The target is a response regulator receiver domain-containing protein from Bacteroidota.

Target sequence: MKVLIAEDETLLLKLLTDKFQKEDFEVIACPDGFSAIEMYDKEFPDIVITDLQMPFSNGFELIFHIRNTRESSTPIIVLSNTNIESKIITSLELGASDFIEKPFRLNELIMRVRRLINVSLVRH

Starting minibinder sequence: NNETLKERAQRFFDEDNIYFKEMAKEIRALKAEGKKSPEGRKKYLERKESLRKEIKKRREEKEKALQ

In silico complex, binder last:
């Protein structure tokens, strides 16, 4: 399983990378939204985890790219420091699969990732 | 011009919230029309490409303004 992680906070990105590698994921670690877009197109990950506020190219752009430019249903989890309802609604309207407020527990994130991947693989 | 860099970055983030919401509505409507005719399909594909360029230019302008 291949996970793309877009997160500009260096310590958090490393912590997430280490955790997902221990969970047997191949991790594509991206420190900004622009590199995340490039690596999404190159690597075709099974799931995307993205922060909303990143310099130059934010999480809204990445979601738009995946859902509208690439027309892909790849699961997307959004991480954010904000609980402002309008930004949560916009990320979901753009096509995010889940939204998790920071701070979060790493094991909770792993469980949500596995749930989304299982739903994506199982079609009724 | 009296904005801090943090305030400018927050303004750009708030503007992107609105911008991408509106662009998603436009492109999805064009995609639906594109299923109805070859002319609609051409219009959709042309707008998709022009929008990709617009988004890239917008990102580059934000990068310059935040230096």
């Amino acid at each position: 399983m291949k996970v793309l992680i877009a997160e500009d906070e260096t310590l958090l990105l490393k912590l997430l990378t280490d955790k997902f590698q221990k969970e047997d994921f191949e991790v594509i670690a991206c420190p900004d939204g622009f590199s995340a877009i490039e690596m999404y197109d190159k690597e075709f990950p099974d799931i995307v985890i993205t922060d909303l506020q990143m310099p130059f190219s934010n999480g809204f752009e990445l979601i738009f790219h995946i859902r509208n430019t690439r027309e892909s249903s790849t699961p997307i989890i959004v991480l954010s420091n904000t609980n402002i309802e309008s930004k949560i609604i916009t990320s979901l309207e753009l096509g995010a699969s889940d939204f998790i407020e920071k701070p979060f527990r790493l094991n909770e994130l792993i469980m949500r990732v596995r749930r989304l991947i299982n739903v994506s693989l199982v079609r009724h | 011009n009296n904005e801090t860099l943090k305030e400018r970055a927050q303004r750009f983030f708030d503007e992107d919230n609105i911008y991408f919401k509106e662009m998603a509505k436009e492109i999805r409507a064009l995609k639906a029309e594109g299923k109805k005719s070859p002319e609609g399909r051409k219009k959709y594909l042309e707008r998709k490409e022009s929008l990709r360029k617009e988004i890239k230019k917008r990102r580059e302008e934000k990068e310059k303004a935040l230096q």

Every structure and outcome here reflects a prediction model's view of the interface, not a laboratory measurement.

The first variant changes Phe13 to Ile in the binder's first helix, and predicted binding is weaker. The Phe ring lies against target Leu52, Gln53, Asn58, Phe60 and Lys87, whereas Ile meets Gln53, Met54 and Pro55. The binder repositions, gaining contacts near its N-terminus but losing the salt bridge from its Asp14 to target Lys87. The smaller, branched side chain probably cannot fill the ring's place. The starting design remains the parent sequence.

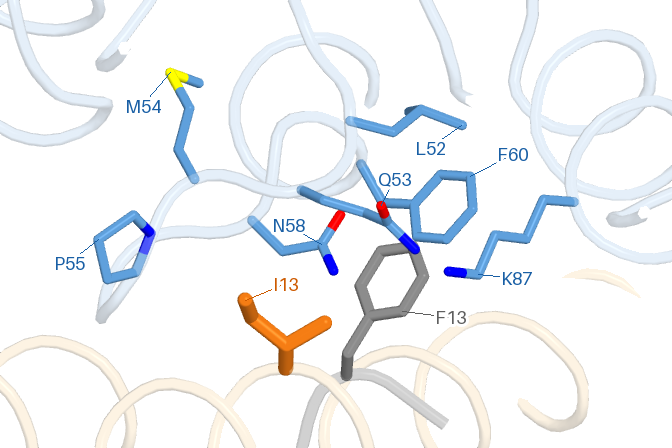
Binder Phe13 (gray) to Ile (orange), with target residues in blue, including Gln53, Pro55, Phe60 and Lys87. Here and below, any dashes link polar atoms that lie close in one sampled model; the text goes by what most predictions agree on, which may be fewer bonds.

In the second helix, Arg59 to Tyr makes the binder far less likely to bind, by the model. Arg59 rests against target Phe34 and Ser57 and forms a salt bridge with Glu61. With Tyr, the model finds no reliable placement for the binder, so the loss of that charge pair is only a plausible cause.

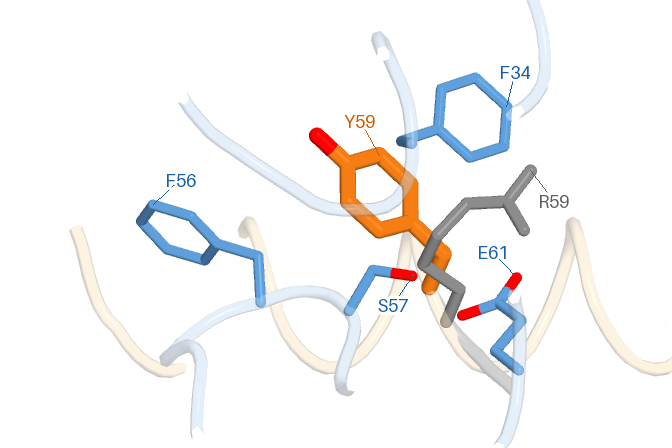
Binder Arg59 to Tyr, with target Phe34, Phe56, Ser57 and Glu61.

Arg52 to Gln, also in the binder's second helix, comes out ahead in the prediction. Arg has no lasting contact with the target, while Gln sits against target Thr69 and hydrogen bonds to it. The shorter, neutral amide seems better matched to this small polar neighbor. Gln52 enters the parent sequence.

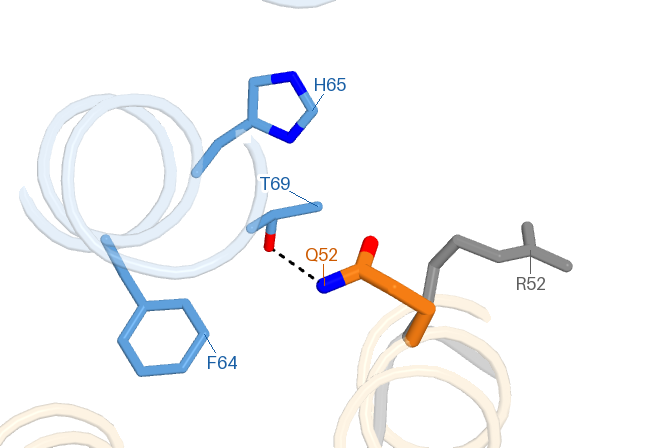
Binder Arg52 to Gln, with target Phe64, His65 and Thr69.

The next variant pairs Gln10 to Asp in the first helix with Arg59 to Lys in the second, and computed binding goes down. Binder Gln10 hydrogen bonds to target Gln53, which the shorter Asp hardly reaches. Lys59 keeps the contact with target Phe34 and the salt bridge to Glu61. Farther away, binder Arg28 loses its hydrogen bond to target Asn68. The missing bonds may matter, but the effects of the substitutions cannot be separated.

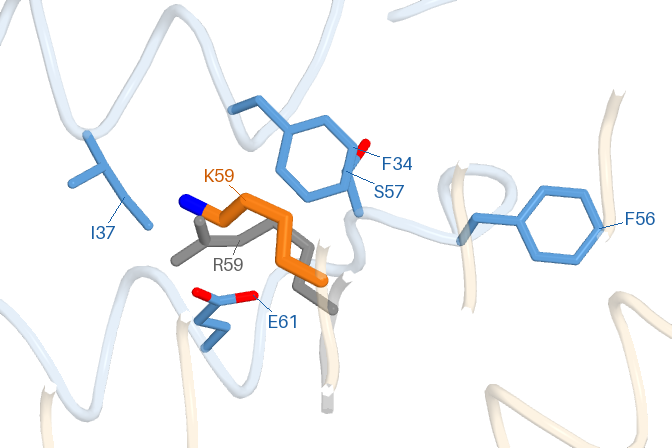
Binder Arg59 to Lys, with target residues including Phe34, Ser57 and Glu61.

With Lys48 to Phe in the binder's second helix, predicted binding is much weaker. Lys48 donates a hydrogen bond to the backbone of target Thr69 and pairs with the charge of Glu71. A Phe ring can do neither, which may be why the model cannot settle on a bound arrangement.

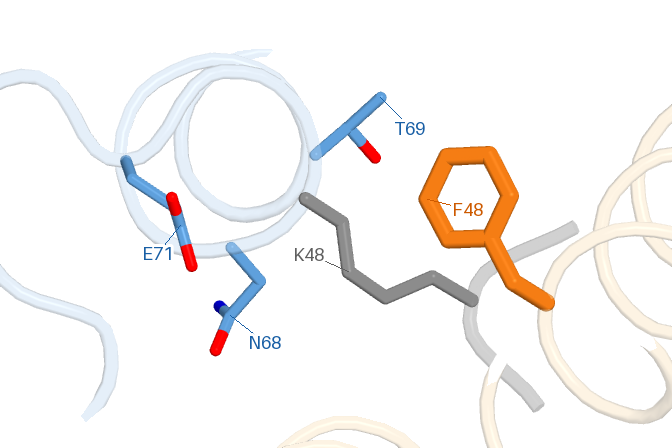
Binder Lys48 to Phe, with target Asn68, Thr69 and Glu71.

Phe20 to Tyr, in the binder's first helix, leaves computed binding about level. Either ring lies against target Phe60, Glu61, Phe64 and Leu94, so this largely hydrophobic patch appears to tolerate the added hydroxyl. The hydrogen bond from binder Arg28 to target Asn68 disappears without an evident cost. The parent sequence keeps Phe20.

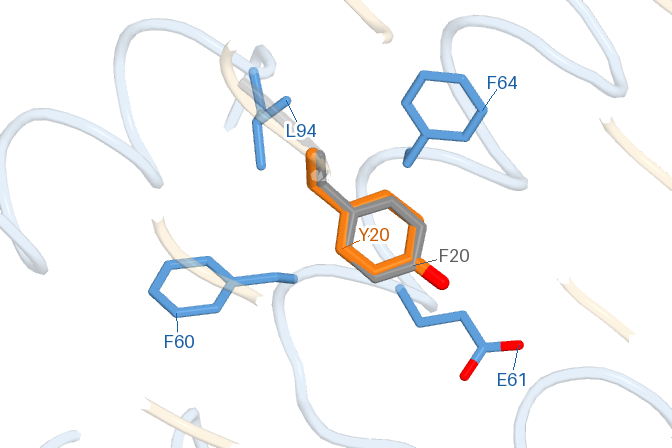
Binder Phe20 to Tyr, with target Phe60, Glu61, Phe64 and Leu94.

A variant combining Phe13 to Asn and Arg28 to Ser, both in the first helix, comes out behind in the prediction. Asn13 trades the ring's broad contact for hydrogen bonds to the backbone of target Met54 and Phe56. Ser28 has no stable partner, whereas Arg bonds to target Asn68 and the backbone of Glu93 and Leu94. The binder moves, and its Gln10, Asp14 and Asp16 lose polar interactions. The new bonds apparently do not compensate, although either substitution could be responsible.

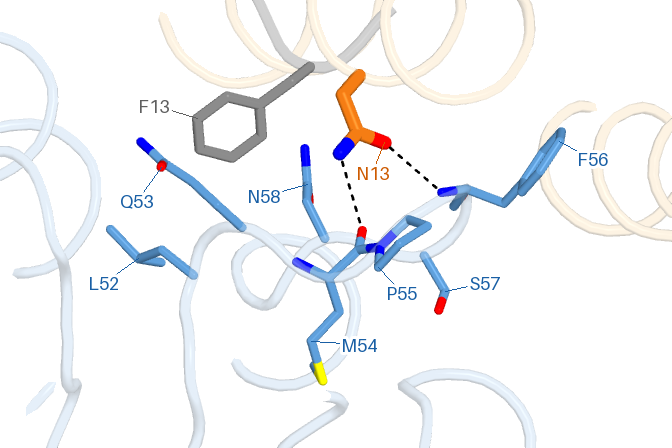
Binder Phe13 to Asn, with the target stretch from Leu52 to Asn58.

When binder Phe13 to Leu accompanies Arg59 to Lys, computed binding drops sharply. Leu13 still meets target Gln53, Asn58, Phe60 and Lys87 but misses Leu52, and Lys59 retains the salt bridge to target Glu61. Binder Ile27 also parts from target Phe64. These modest differences do not explain so large a decline.

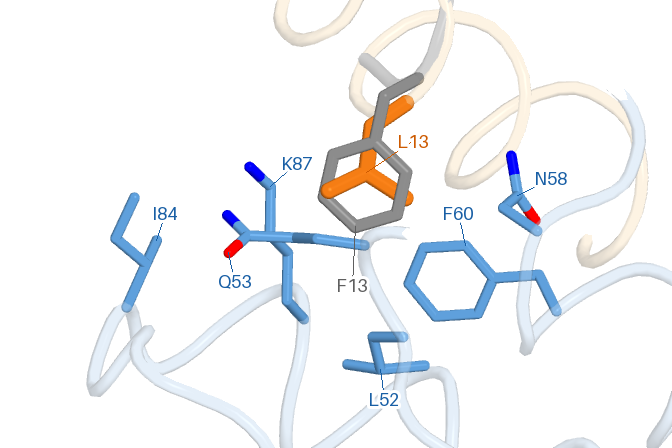
Binder Phe13 to Leu, with target residues including Leu52, Phe60 and Lys87.

Lys48 to His leaves the binder less likely to bind, by the model. His still touches target Thr69 and finds a backbone hydrogen bond at Asn68, but the salt bridge to Glu71 is gone. Elsewhere, target Glu61 gains a salt bridge with binder Lys62 and a close like charge in binder Asp16. Together with the Phe result, this suggests that position 48 needs a long, positively charged side chain.

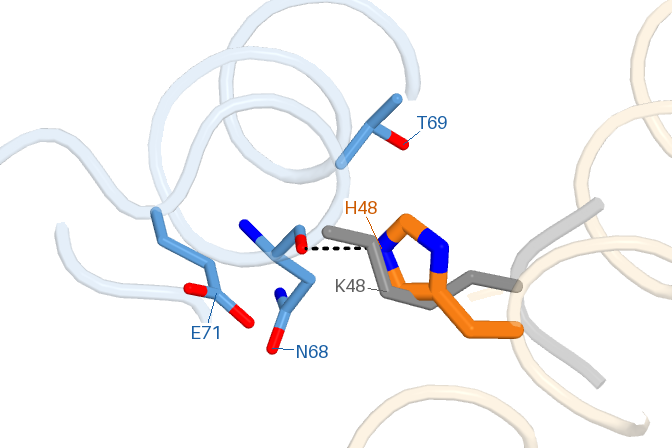
Binder Lys48 to His, with target Asn68, Thr69 and Glu71.

Changing Arg28 to Met in the binder's first helix weakens predicted binding. Arg hydrogen bonds to target Asn68 and to the backbone of Glu93 and Leu94, while Met only grazes Asn68. Binder Ile27 also loses touch with target Phe64. Met offers length without hydrogen bond donors, so the guanidinium group is probably what is missed.

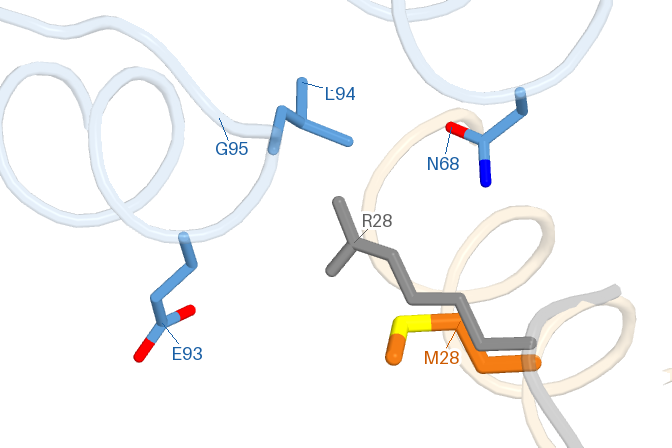
Binder Arg28 to Met, with target Asn68, Glu93, Leu94 and Gly95.

With Asn17 to Glu in the binder's first helix, computed binding goes up. Glu preserves the contacts with target Phe60, Lys87 and Thr90, including the hydrogen bond to Thr90, and adds a salt bridge to Lys87. Binder Lys21 also settles against target Thr90. These gains seem to outweigh the contacts lost between binder Phe20 and target Leu94 and between binder Ile27 and target Phe64. Glu17 joins Gln52 in the parent sequence.

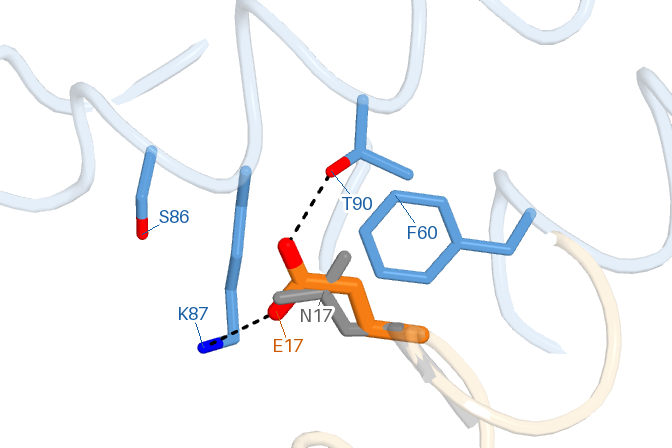
Binder Asn17 to Glu, with target Phe60, Ser86, Lys87 and Thr90.

Phe13 to Ser together with Met23 to Arg, both in the binder's first helix, gives weaker predicted binding. The small Ser only skims the target surface that the ring covers, around Leu52, Phe60 and Lys87. Arg23 lies against target Phe64 just as Met does. The contacts point toward the missing ring as the cause, though this variant does not isolate it.

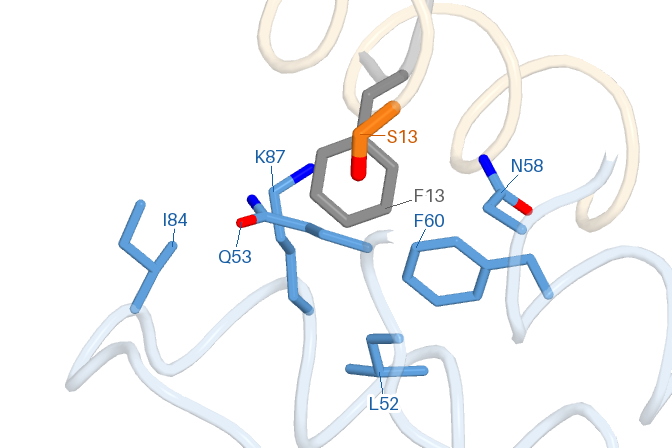
Binder Phe13 to Ser, with target residues including Leu52, Asn58, Phe60 and Lys87.

Binder Phe20 to Ile comes out far behind in the prediction. Ile still touches target Phe60, Glu61 and Phe64, and even reaches Leu94. The losses lie elsewhere: binder Lys21 gives up its salt bridge to target Glu93, and binder Arg28 and Gln52 lose hydrogen bonds to target Leu94 and Thr69, respectively. Since Tyr is tolerated here, a flat aromatic ring may seat the binder so that these polar groups meet.

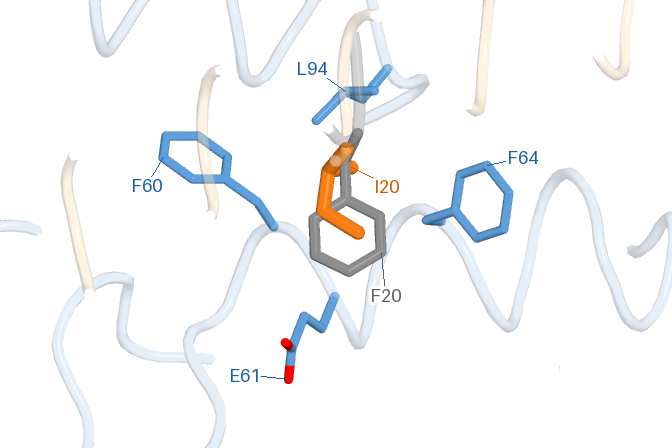
Binder Phe20 to Ile, with target Phe60, Glu61, Phe64 and Leu94.

After Ala9 to Ile, early in the binder's first helix, predicted binding is essentially unchanged. Ala has no consistent target contact in the parent sequence, and the larger Ile reaches target Pro55. This extra nonpolar contact apparently adds little, and Ala9 stays.

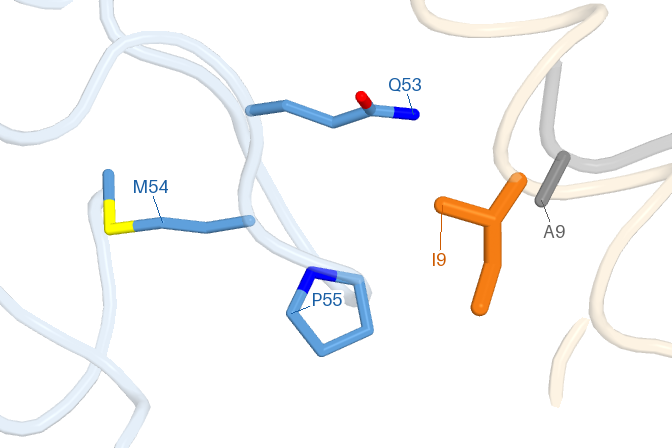
Binder Ala9 to Ile, with target Gln53, Met54 and Pro55.

A variant with Met23 to Arg and, near the end of the second helix, Leu66 to Lys is more likely to bind, by the model. Arg23 keeps the contact with target Phe64, and Lys66 the one with target Phe56. Binder Leu5 and Ala9 now reach target Phe56 and Pro55, respectively, while target Glu61 loses contact with binder Ile55 and lies near the like charge of binder Asp16. Long cationic side chains can interact favorably with aromatic rings, which may help here, but neither substitution can be credited alone. Both pass into the parent sequence.

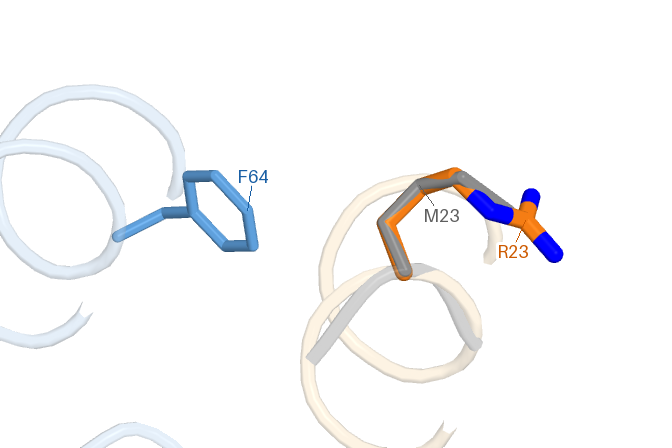
Binder Met23 to Arg, with target Phe64.

Leu51 to Val in the binder's second helix comes out about even in the prediction. Both side chains touch target Phe64, suggesting that a somewhat smaller aliphatic group serves equally well here. The parent sequence retains Leu51.

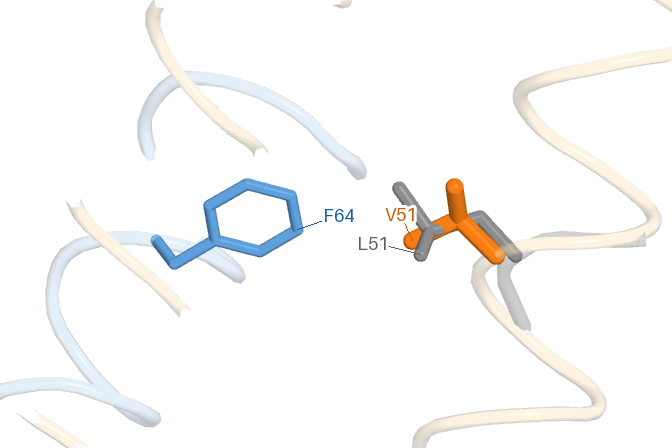
Binder Leu51 to Val, with target Phe64.

With binder Glu17 to Trp, computed binding goes down. Trp keeps the contacts with target Phe60, Lys87 and Thr90, still hydrogen bonds to Thr90, and also reaches Ser86. It cannot form the salt bridge to Lys87, however, and the one between binder Lys21 and target Glu93 is lost too. Glu outranks both Asn and Trp, so complementary charge appears to matter more here than bulk.

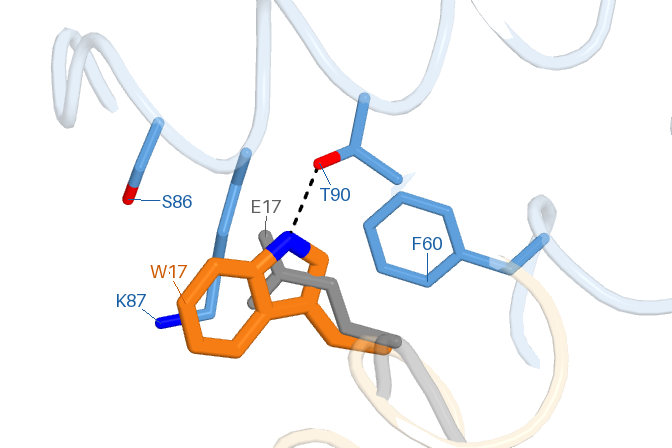
Binder Glu17 to Trp, with target Phe60, Ser86, Lys87 and Thr90.

The best design overall carries Asn17 to Glu, Met23 to Arg, Arg52 to Gln and Leu66 to Lys. Its predicted binding is far stronger than that of the starting design, and the model is confident in its interface.

Final sequence: NNETLKERAQRFFDEDEIYFKERAKEIRALKAEGKKSPEGRKKYLERKESLQKEIKKRREEKEKAKQ

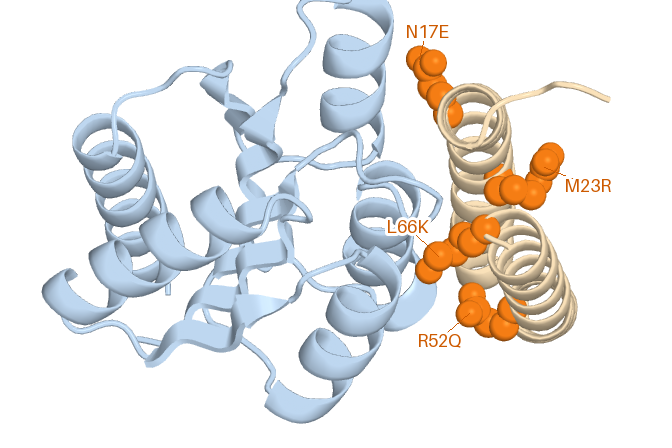
The whole final complex, with the target in pale blue, the binder in pale orange and the side chains that differ from the start as orange spheres.

Against this target, the predictions favor a binder with aromatic side chains at positions 13 and 20 of the first helix. Phe13 covers the target surface around Leu52, Phe60 and Lys87, and every variant replacing it falls behind, although only Ile is tested alone. Position 20 faces target Phe60 and Phe64 and accepts Phe or Tyr.

Around these rings, the predictions favor matched polar partners: binder Glu17 for target Lys87 and Thr90, Lys48 for target Glu71 and the Thr69 backbone, Gln52 for target Thr69, and Arg59 for target Glu61. Lys at position 59 keeps the salt bridge but appears only in paired substitutions that fall behind, so Arg is the better supported choice. Arg is also preferred to Met at binder position 28, although its contacts do not persist in the final model. Binder Arg23 and Lys66, beside target Phe64 and Phe56, are favored as a pair, while positions 9 and 51 tolerate the aliphatic exchanges tried.

The predictions argue against replacing the key rings with smaller side chains, and against putting rings in place of the salt-bridging residues at binder positions 17, 48 and 59. Touching more of the target does not by itself improve modelled binding, which is strongest where aromatic fit and complementary charges are kept together.